Tuning a minibinder against a bacterial DUF2958 protein

The target, a bacterial DUF2958 domain-containing protein: MKMMTKELVSAFAKQGDTDGKGEEKTQVLAHFFTGSWDWWATEYDPKDRVFFGLVKGFEVELGSFSLDELEQNSCNVKPFGGVERDLYWQPKSLAEVRRSINGNGR

The starting binder, 63 residues long: MRKLIKEAIRTLTGDAAIIEAYLEEIARRGGGEIRERAERAIETLKRAYLSTKRELKELLALA

Structure prediction before any mutation:
Amino acid sequence: MKMMTKELVSAFAKQGDTDGKGEEKTQVLAHFFTGSWDWWATEYDPKDRVFFGLVKGFEVELGSFSLDELEQNSCNVKPFGGVERDLYWQPKSLAEVRRSINGNGR
Amino acid sequence: MRKLIKEAIRTLTGDAAIIEAYLEEIARRGGGEIRERAERAIETLKRAYLSTKRELKELLALA
């Protein structure tokens, strides 16, 4: 399972910087998960190999996270509990993702 | 060395996620006292993660 694809790199490049777009118009282009943790990526810097997006674990907050860390902890490497890329992810807005965390509403 | 501090924050987050996943599996498989101790370890991890992340963010603000 690849954590990054050429198609995803192109999609992130097309969206670019999401600052100022608002969460209803900012698209989550990839979803990664393990156990209780989720990473929803809205931006990717190919030079540093760093995503920006929403991270759910002990807290829910926007932050950066490393592609290298996701790959090092992937299900390809770990016997269990490894990070997976959601292969059924359909792009949706960051606002929609926040609503799904809160259940049937906010 | 702002880059170094940012990398430490990202590493902390990734490691916490994996350690919690291990502890959750230990709790699921073990049950009884093993489950209880694994669940307490998750709470200890959460406290350590939150306080370490706060300190790293304060270091970043000074850098």

The site centres on the target's aromatic residues W37, W39, F58 and F80. The binder's first helix lies across them and also reaches target S64, F65, E69 and N73. Its second helix meets target W37, F58 and the acidic E59 and E61.

Every structure and outcome here comes from computation, not measurement. Each trial makes one or two replacements in the best design so far, the incumbent, and is compared with it.

Are E20Q and A21V together a favourable change? Binder E20 hydrogen-bonds to target W37 and rests on F58, while A21 only grazes target T34, F80 and G81.

Prediction: Yes, favourable, and this becomes the incumbent. Q20 keeps the glutamate's contacts, and V21 settles against target T34 and F80. Valine plausibly fills space that alanine leaves empty, though this trial cannot divide the credit.

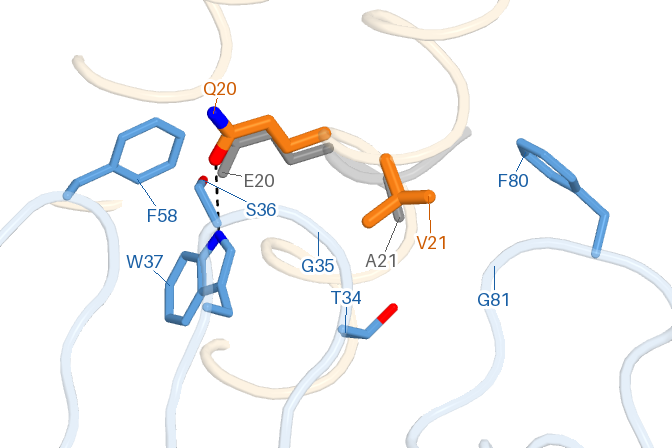
E20Q and A21V near target T34, W37, F58 and F80, with old side chains gray, new ones orange and target residues blue. Dashes in these pictures mark polar contacts in a single prediction; the text follows the consensus of the predictions, so the two can differ.

True or false: L50R would boost predicted affinity. Binder L50, on the second helix, leans on target E59.

Prediction: False; affinity stays about level, and leucine remains. R50 forms a salt bridge with E59 and a hydrogen bond to the target's F58 backbone. These may only repay the cost of taking charged groups out of water.

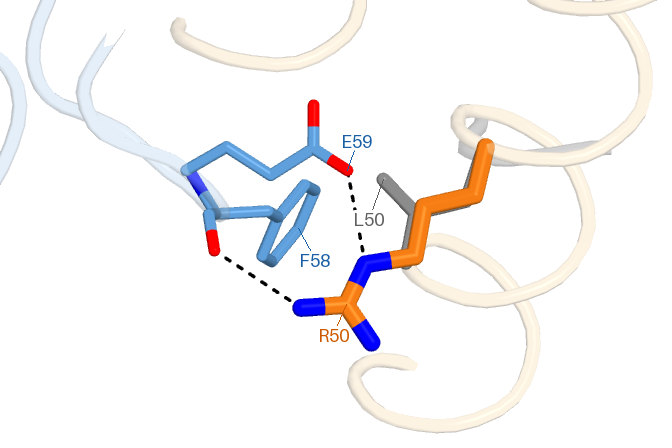
L50R beside target F58 and E59.

Does the Q20K variant bind more tightly or more loosely in the model? Binder Q20 hydrogen-bonds to target W37 and lies against F58.

Prediction: Far more loosely. K20 still touches F58, but its hydrogen bond goes to target S36 instead. The tryptophan's ring NH needs an acceptor, which glutamine and glutamate offer and lysine cannot, a likely reason for the drop.

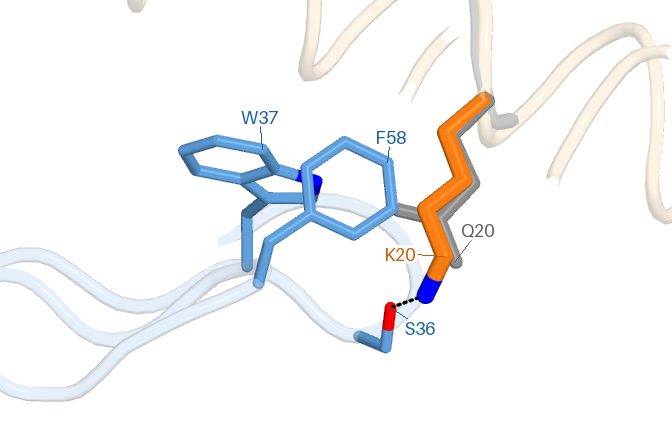
Q20K with target S36, W37 and F58.

Is K46R a favourable change? Binder K46, on the second helix, lies against target F58.

Prediction: Neutral, so lysine stays. R46 keeps that contact and adds a hydrogen bond to the F58 backbone. Both side chains are long, flexible and positive, and they appear to serve equally well beside the ring.

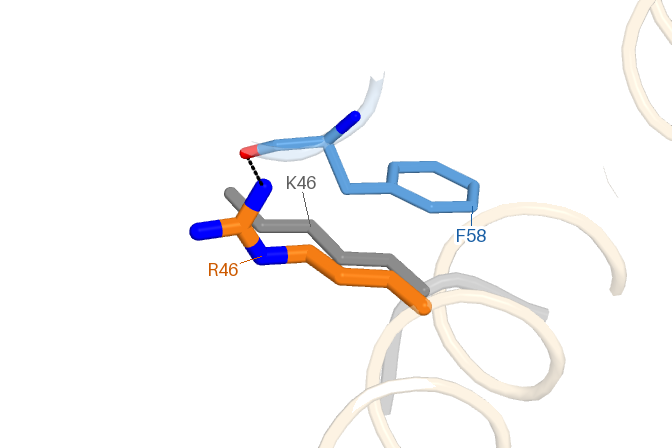
K46R next to target F58.

True or false: A17R with V21Y would raise predicted affinity. Binder A17 nestles against target W37 and W39, and V21 against T34 and F80.

Prediction: False; affinity falls sharply. The model finds no reliable placement for the binder, leaving no new contacts to read. Two much larger side chains may crowd the helix off the target, but either could be responsible.

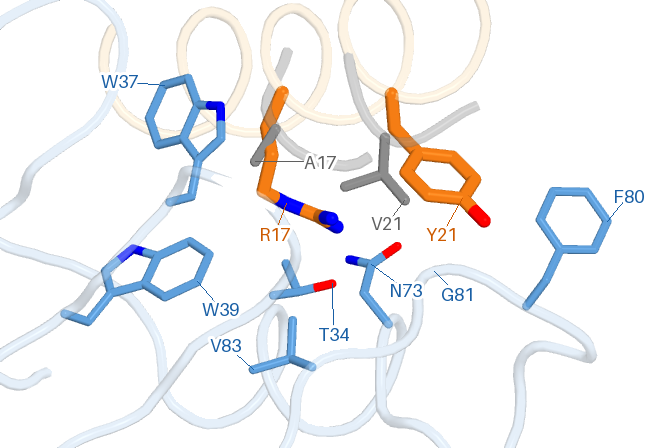
A17R and V21Y with target T34, W37, W39 and F80.

Does pairing Q20L with K46Y tighten or loosen modelled binding? Both original residues touch target F58, and Q20 also hydrogen-bonds to W37.

Prediction: It loosens it greatly, and again the bound arrangement is uncertain. Leucine cannot accept a hydrogen bond from W37, which fits the Q20K result, but the bulky tyrosine may also contribute.

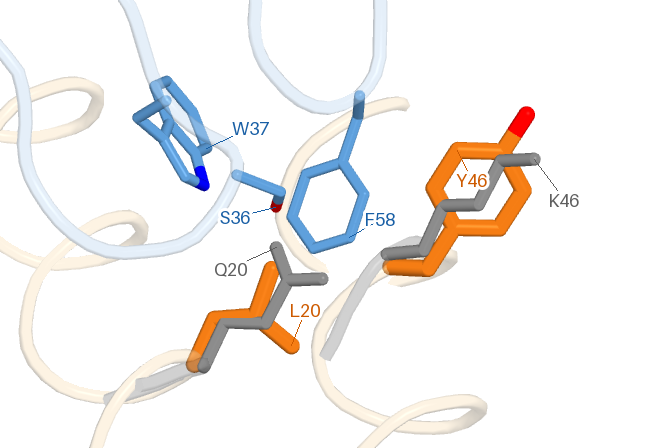
Q20L and K46Y around target S36, W37 and F58.

Are I18P and E25S a favourable pair? Along the first helix, binder I18 contacts target N73 and E25 contacts target F80.

Prediction: No, unfavourable. S25 still meets F80, but P18 only brushes target N73 and G81. Nearby, binder T13 gains contact with target W39 and G14 a backbone hydrogen bond to N73, while T11 loses its backbone bond to target E69 and D15 nears that like charge. Proline may distort the helix, though its effect is not separated from the serine's.

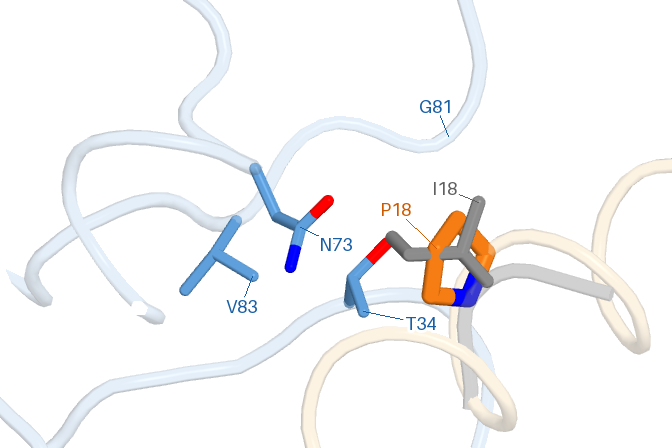
I18P near target T34, N73, G81 and V83.

True or false: A16W would improve predicted affinity. Binder A16 sits against target W37.

Prediction: False; affinity drops steeply. W16 finds no stable contact with the target. Binder D15 gains a hydrogen bond to target N73, but R10 loses its hydrogen bond to S64 and its contact with S66, and T11 lets go of E69. The large ring probably does not fit and displaces the helix.

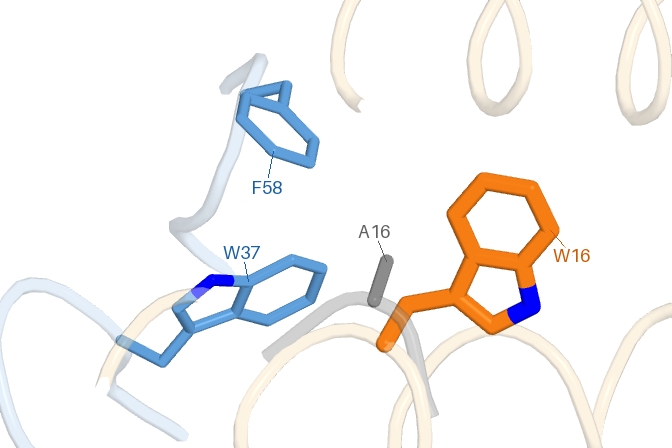
A16W beside target W37 and F58.

Is the variant with A16L and K53L expected to bind more tightly or more loosely? Binder A16 touches target W37, and K53 forms salt bridges with target E59 and E61.

Prediction: More loosely. L16 reaches both W37 and F58, but L53 gives up the salt bridges and hardly meets E61. Binder L45 leaves F58, the R10 and T11 hydrogen bonds disappear, and D15 approaches the like-charged E69. Crowding at 16, lost charge pairing at 53, or both could explain it.

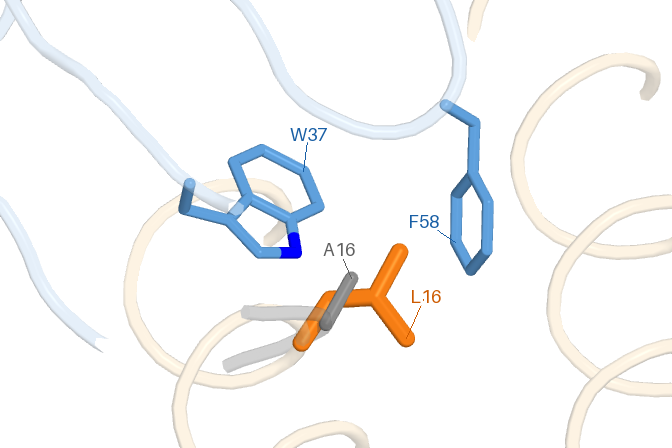
A16L with target W37 and F58.

Is E24M a favourable change? In the incumbent, binder E24 makes only glancing contact with target S36.

Prediction: Neither favourable nor harmful, and glutamate stays. M24 has no lasting contact with the target, suggesting that this position lies at the fringe of the interface.

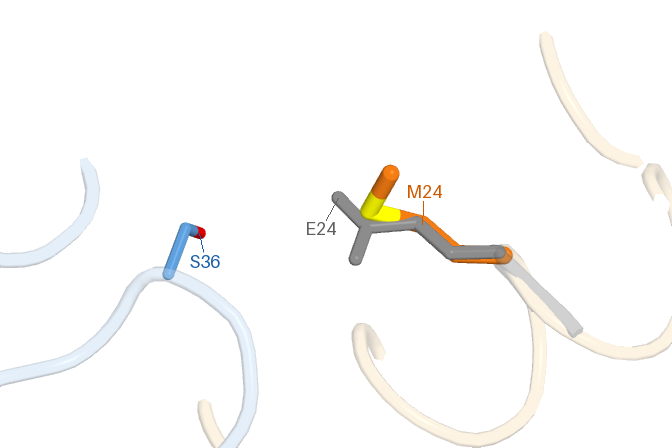
E24M near target S36.

True or false: K46T would boost predicted affinity. The lysine in question rests on target F58.

Prediction: False; affinity goes far down. T46 still touches F58, so the contacts do not explain the loss. Threonine is shorter than lysine or arginine, uncharged and less comfortable in a helix, and any of these might matter.

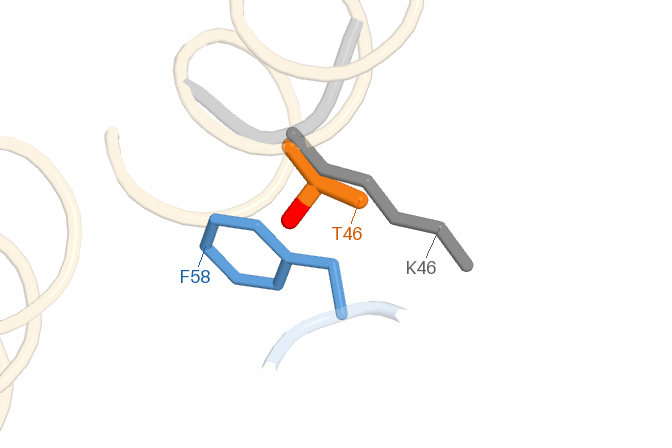
K46T next to target F58.

Does A16P make modelled binding tighter or looser? The alanine lies in the first helix, against target W37.

Prediction: Much looser. P16 keeps that contact and binder K53 gains packing against target E61, but R10 and T11 lose the same contacts as with A16W. Proline lacks the backbone NH that helices rely on, so it may shift the helix by altering its shape.

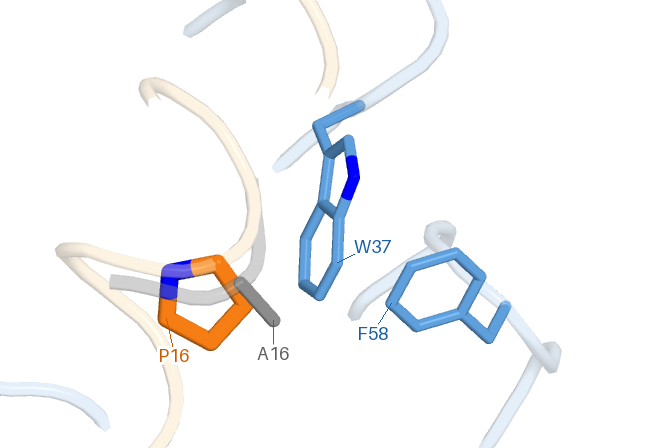
A16P beside target W37 and F58.

Are I18L and E24D favourable together? Binder I18 rests on target N73, and E24 just skims target S36.

Prediction: Neutral, so neither is kept. L18 preserves the N73 contact, while the shorter D24 has no consistent partner. Both replacements conserve chemistry, and these positions seem to tolerate that.

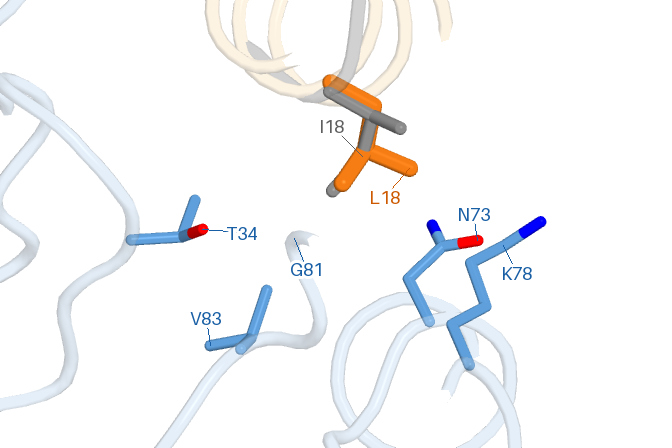
I18L near target N73, K78 and G81.

True or false: R10Y would increase predicted affinity. Binder R10 hydrogen-bonds to target S64 and lies along the strand from S64 to S66.

Prediction: True, affinity rises a great deal, and this becomes the incumbent. Y10 covers the same strand and extends to target V50 and E69. The arginine's hydrogen bond is gone, as is the one from T11's backbone to E69, so neither is essential. A flat, rigid ring probably buries this patch better than a flexible charged chain.

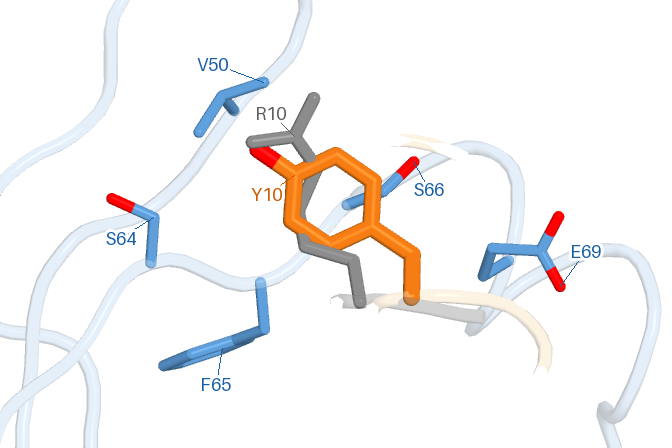
R10Y against target V50, S64, F65, S66 and E69.

Does Q20E, which restores the starting residue, tighten or loosen predicted binding? Binder Q20 now hydrogen-bonds to target S36 and W37 and touches F58.

Prediction: Neither; it binds about as well, and glutamine stays. E20 loses the S36 bond but keeps W37 and F58, supporting the idea that an acceptor for W37 is what counts. It also hints that A21V supplied the first trial's gain, although the background has since changed.

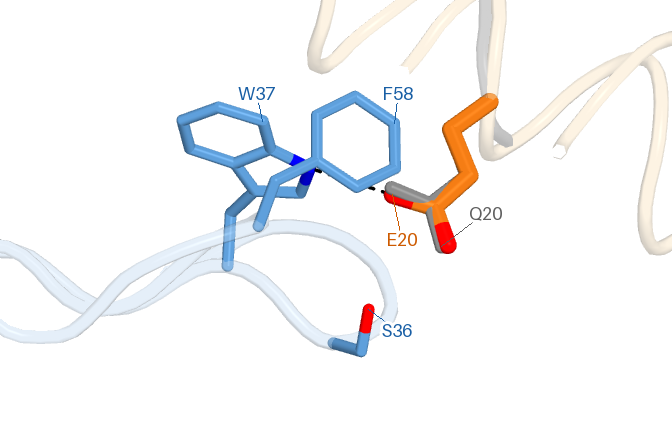
Q20E with target S36, W37 and F58.

Is Y10W a favourable change? Binder Y10 spreads over target V50, S64, F65, S66 and E69.

Prediction: Yes, favourable, and it takes over as incumbent. W10 keeps all those contacts and hydrogen-bonds to target S64, including its backbone. Binder Q20 loses its bond to S36, and V21 its contact with T34. Tryptophan likely succeeds by combining a broader ring with an NH donor.

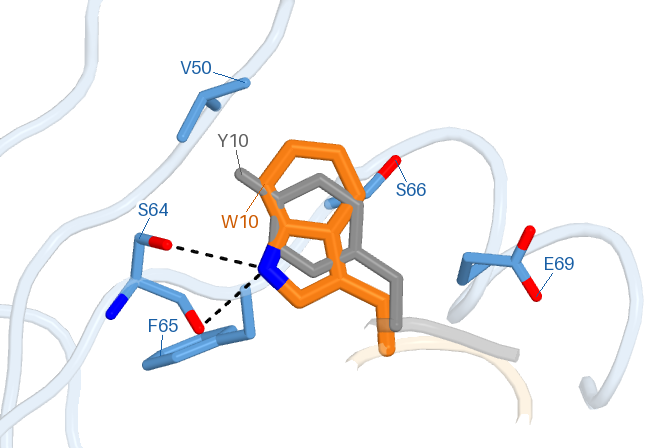
Y10W against target V50, S64, F65, S66 and E69.

True or false: D15N with V21F would boost predicted affinity. Binder D15 scarcely reaches target K78, while V21 sits on target F80 and G81.

Prediction: False; affinity goes down. N15 only brushes target N73, and F21 adds contact with target G35. Binder Y22 gains a hydrogen bond to the F80 backbone, but E25 loses touch with that residue. The ring may be too large here, although removing the charge at 15 could also matter.

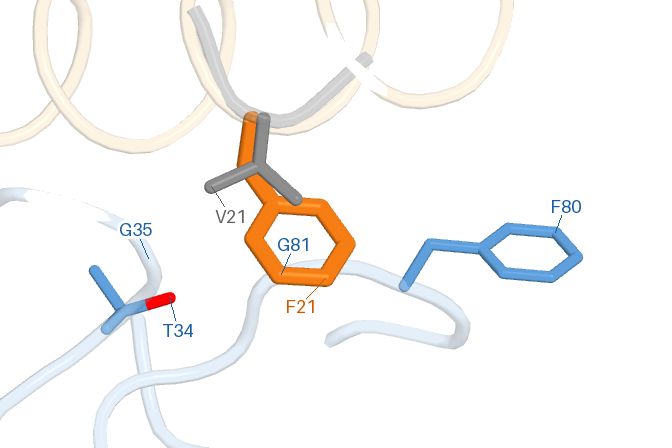
V21F near target T34, G35, F80 and G81.

The best design overall carries R10W, E20Q and A21V. It is predicted to bind far better than the start, with a confidently modelled interface.

Its sequence: MRKLIKEAIWTLTGDAAIIQVYLEEIARRGGGEIRERAERAIETLKRAYLSTKRELKELLALA

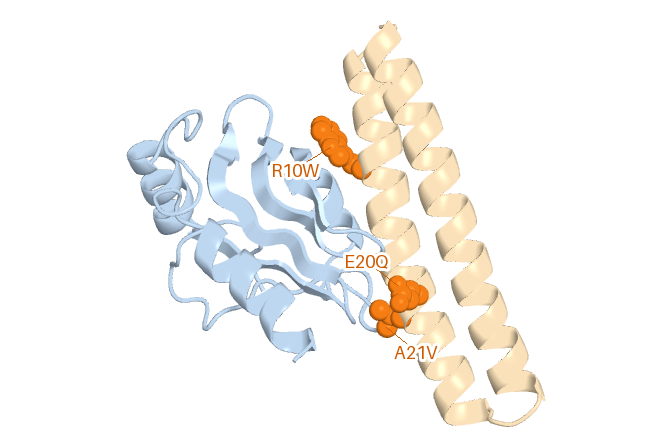
The final complex, with the target pale blue, the binder pale orange and side chains that differ from the start as orange spheres.

What does this target want? The predictions most clearly favor a large aromatic at binder position 10, ideally tryptophan, covering target V50, S64 to S66 and E69 while hydrogen-bonding to S64. Around target W37 they favor alanine at 16 and a hydrogen-bond acceptor, glutamine or glutamate, at 20. Alanine at 17 and valine at 21 suit the surfaces by W39 and F80, although larger residues there were tested only in pairs. Position 18 takes isoleucine or leucine against N73, and 24 seems permissive.

On the second helix, the predictions favor lysine or arginine at 46, beside target F58. Binder L45 and Y49 also meet that ring, and K53 and K57 pair with the acidic patch of E59 and E61, though none of these was tested alone. The things to avoid are bulk at 16, proline in this stretch of the first helix, lysine at 20 and threonine at 46. Extra polar contacts, like those of arginine at 46 or 50, do not by themselves improve predicted binding.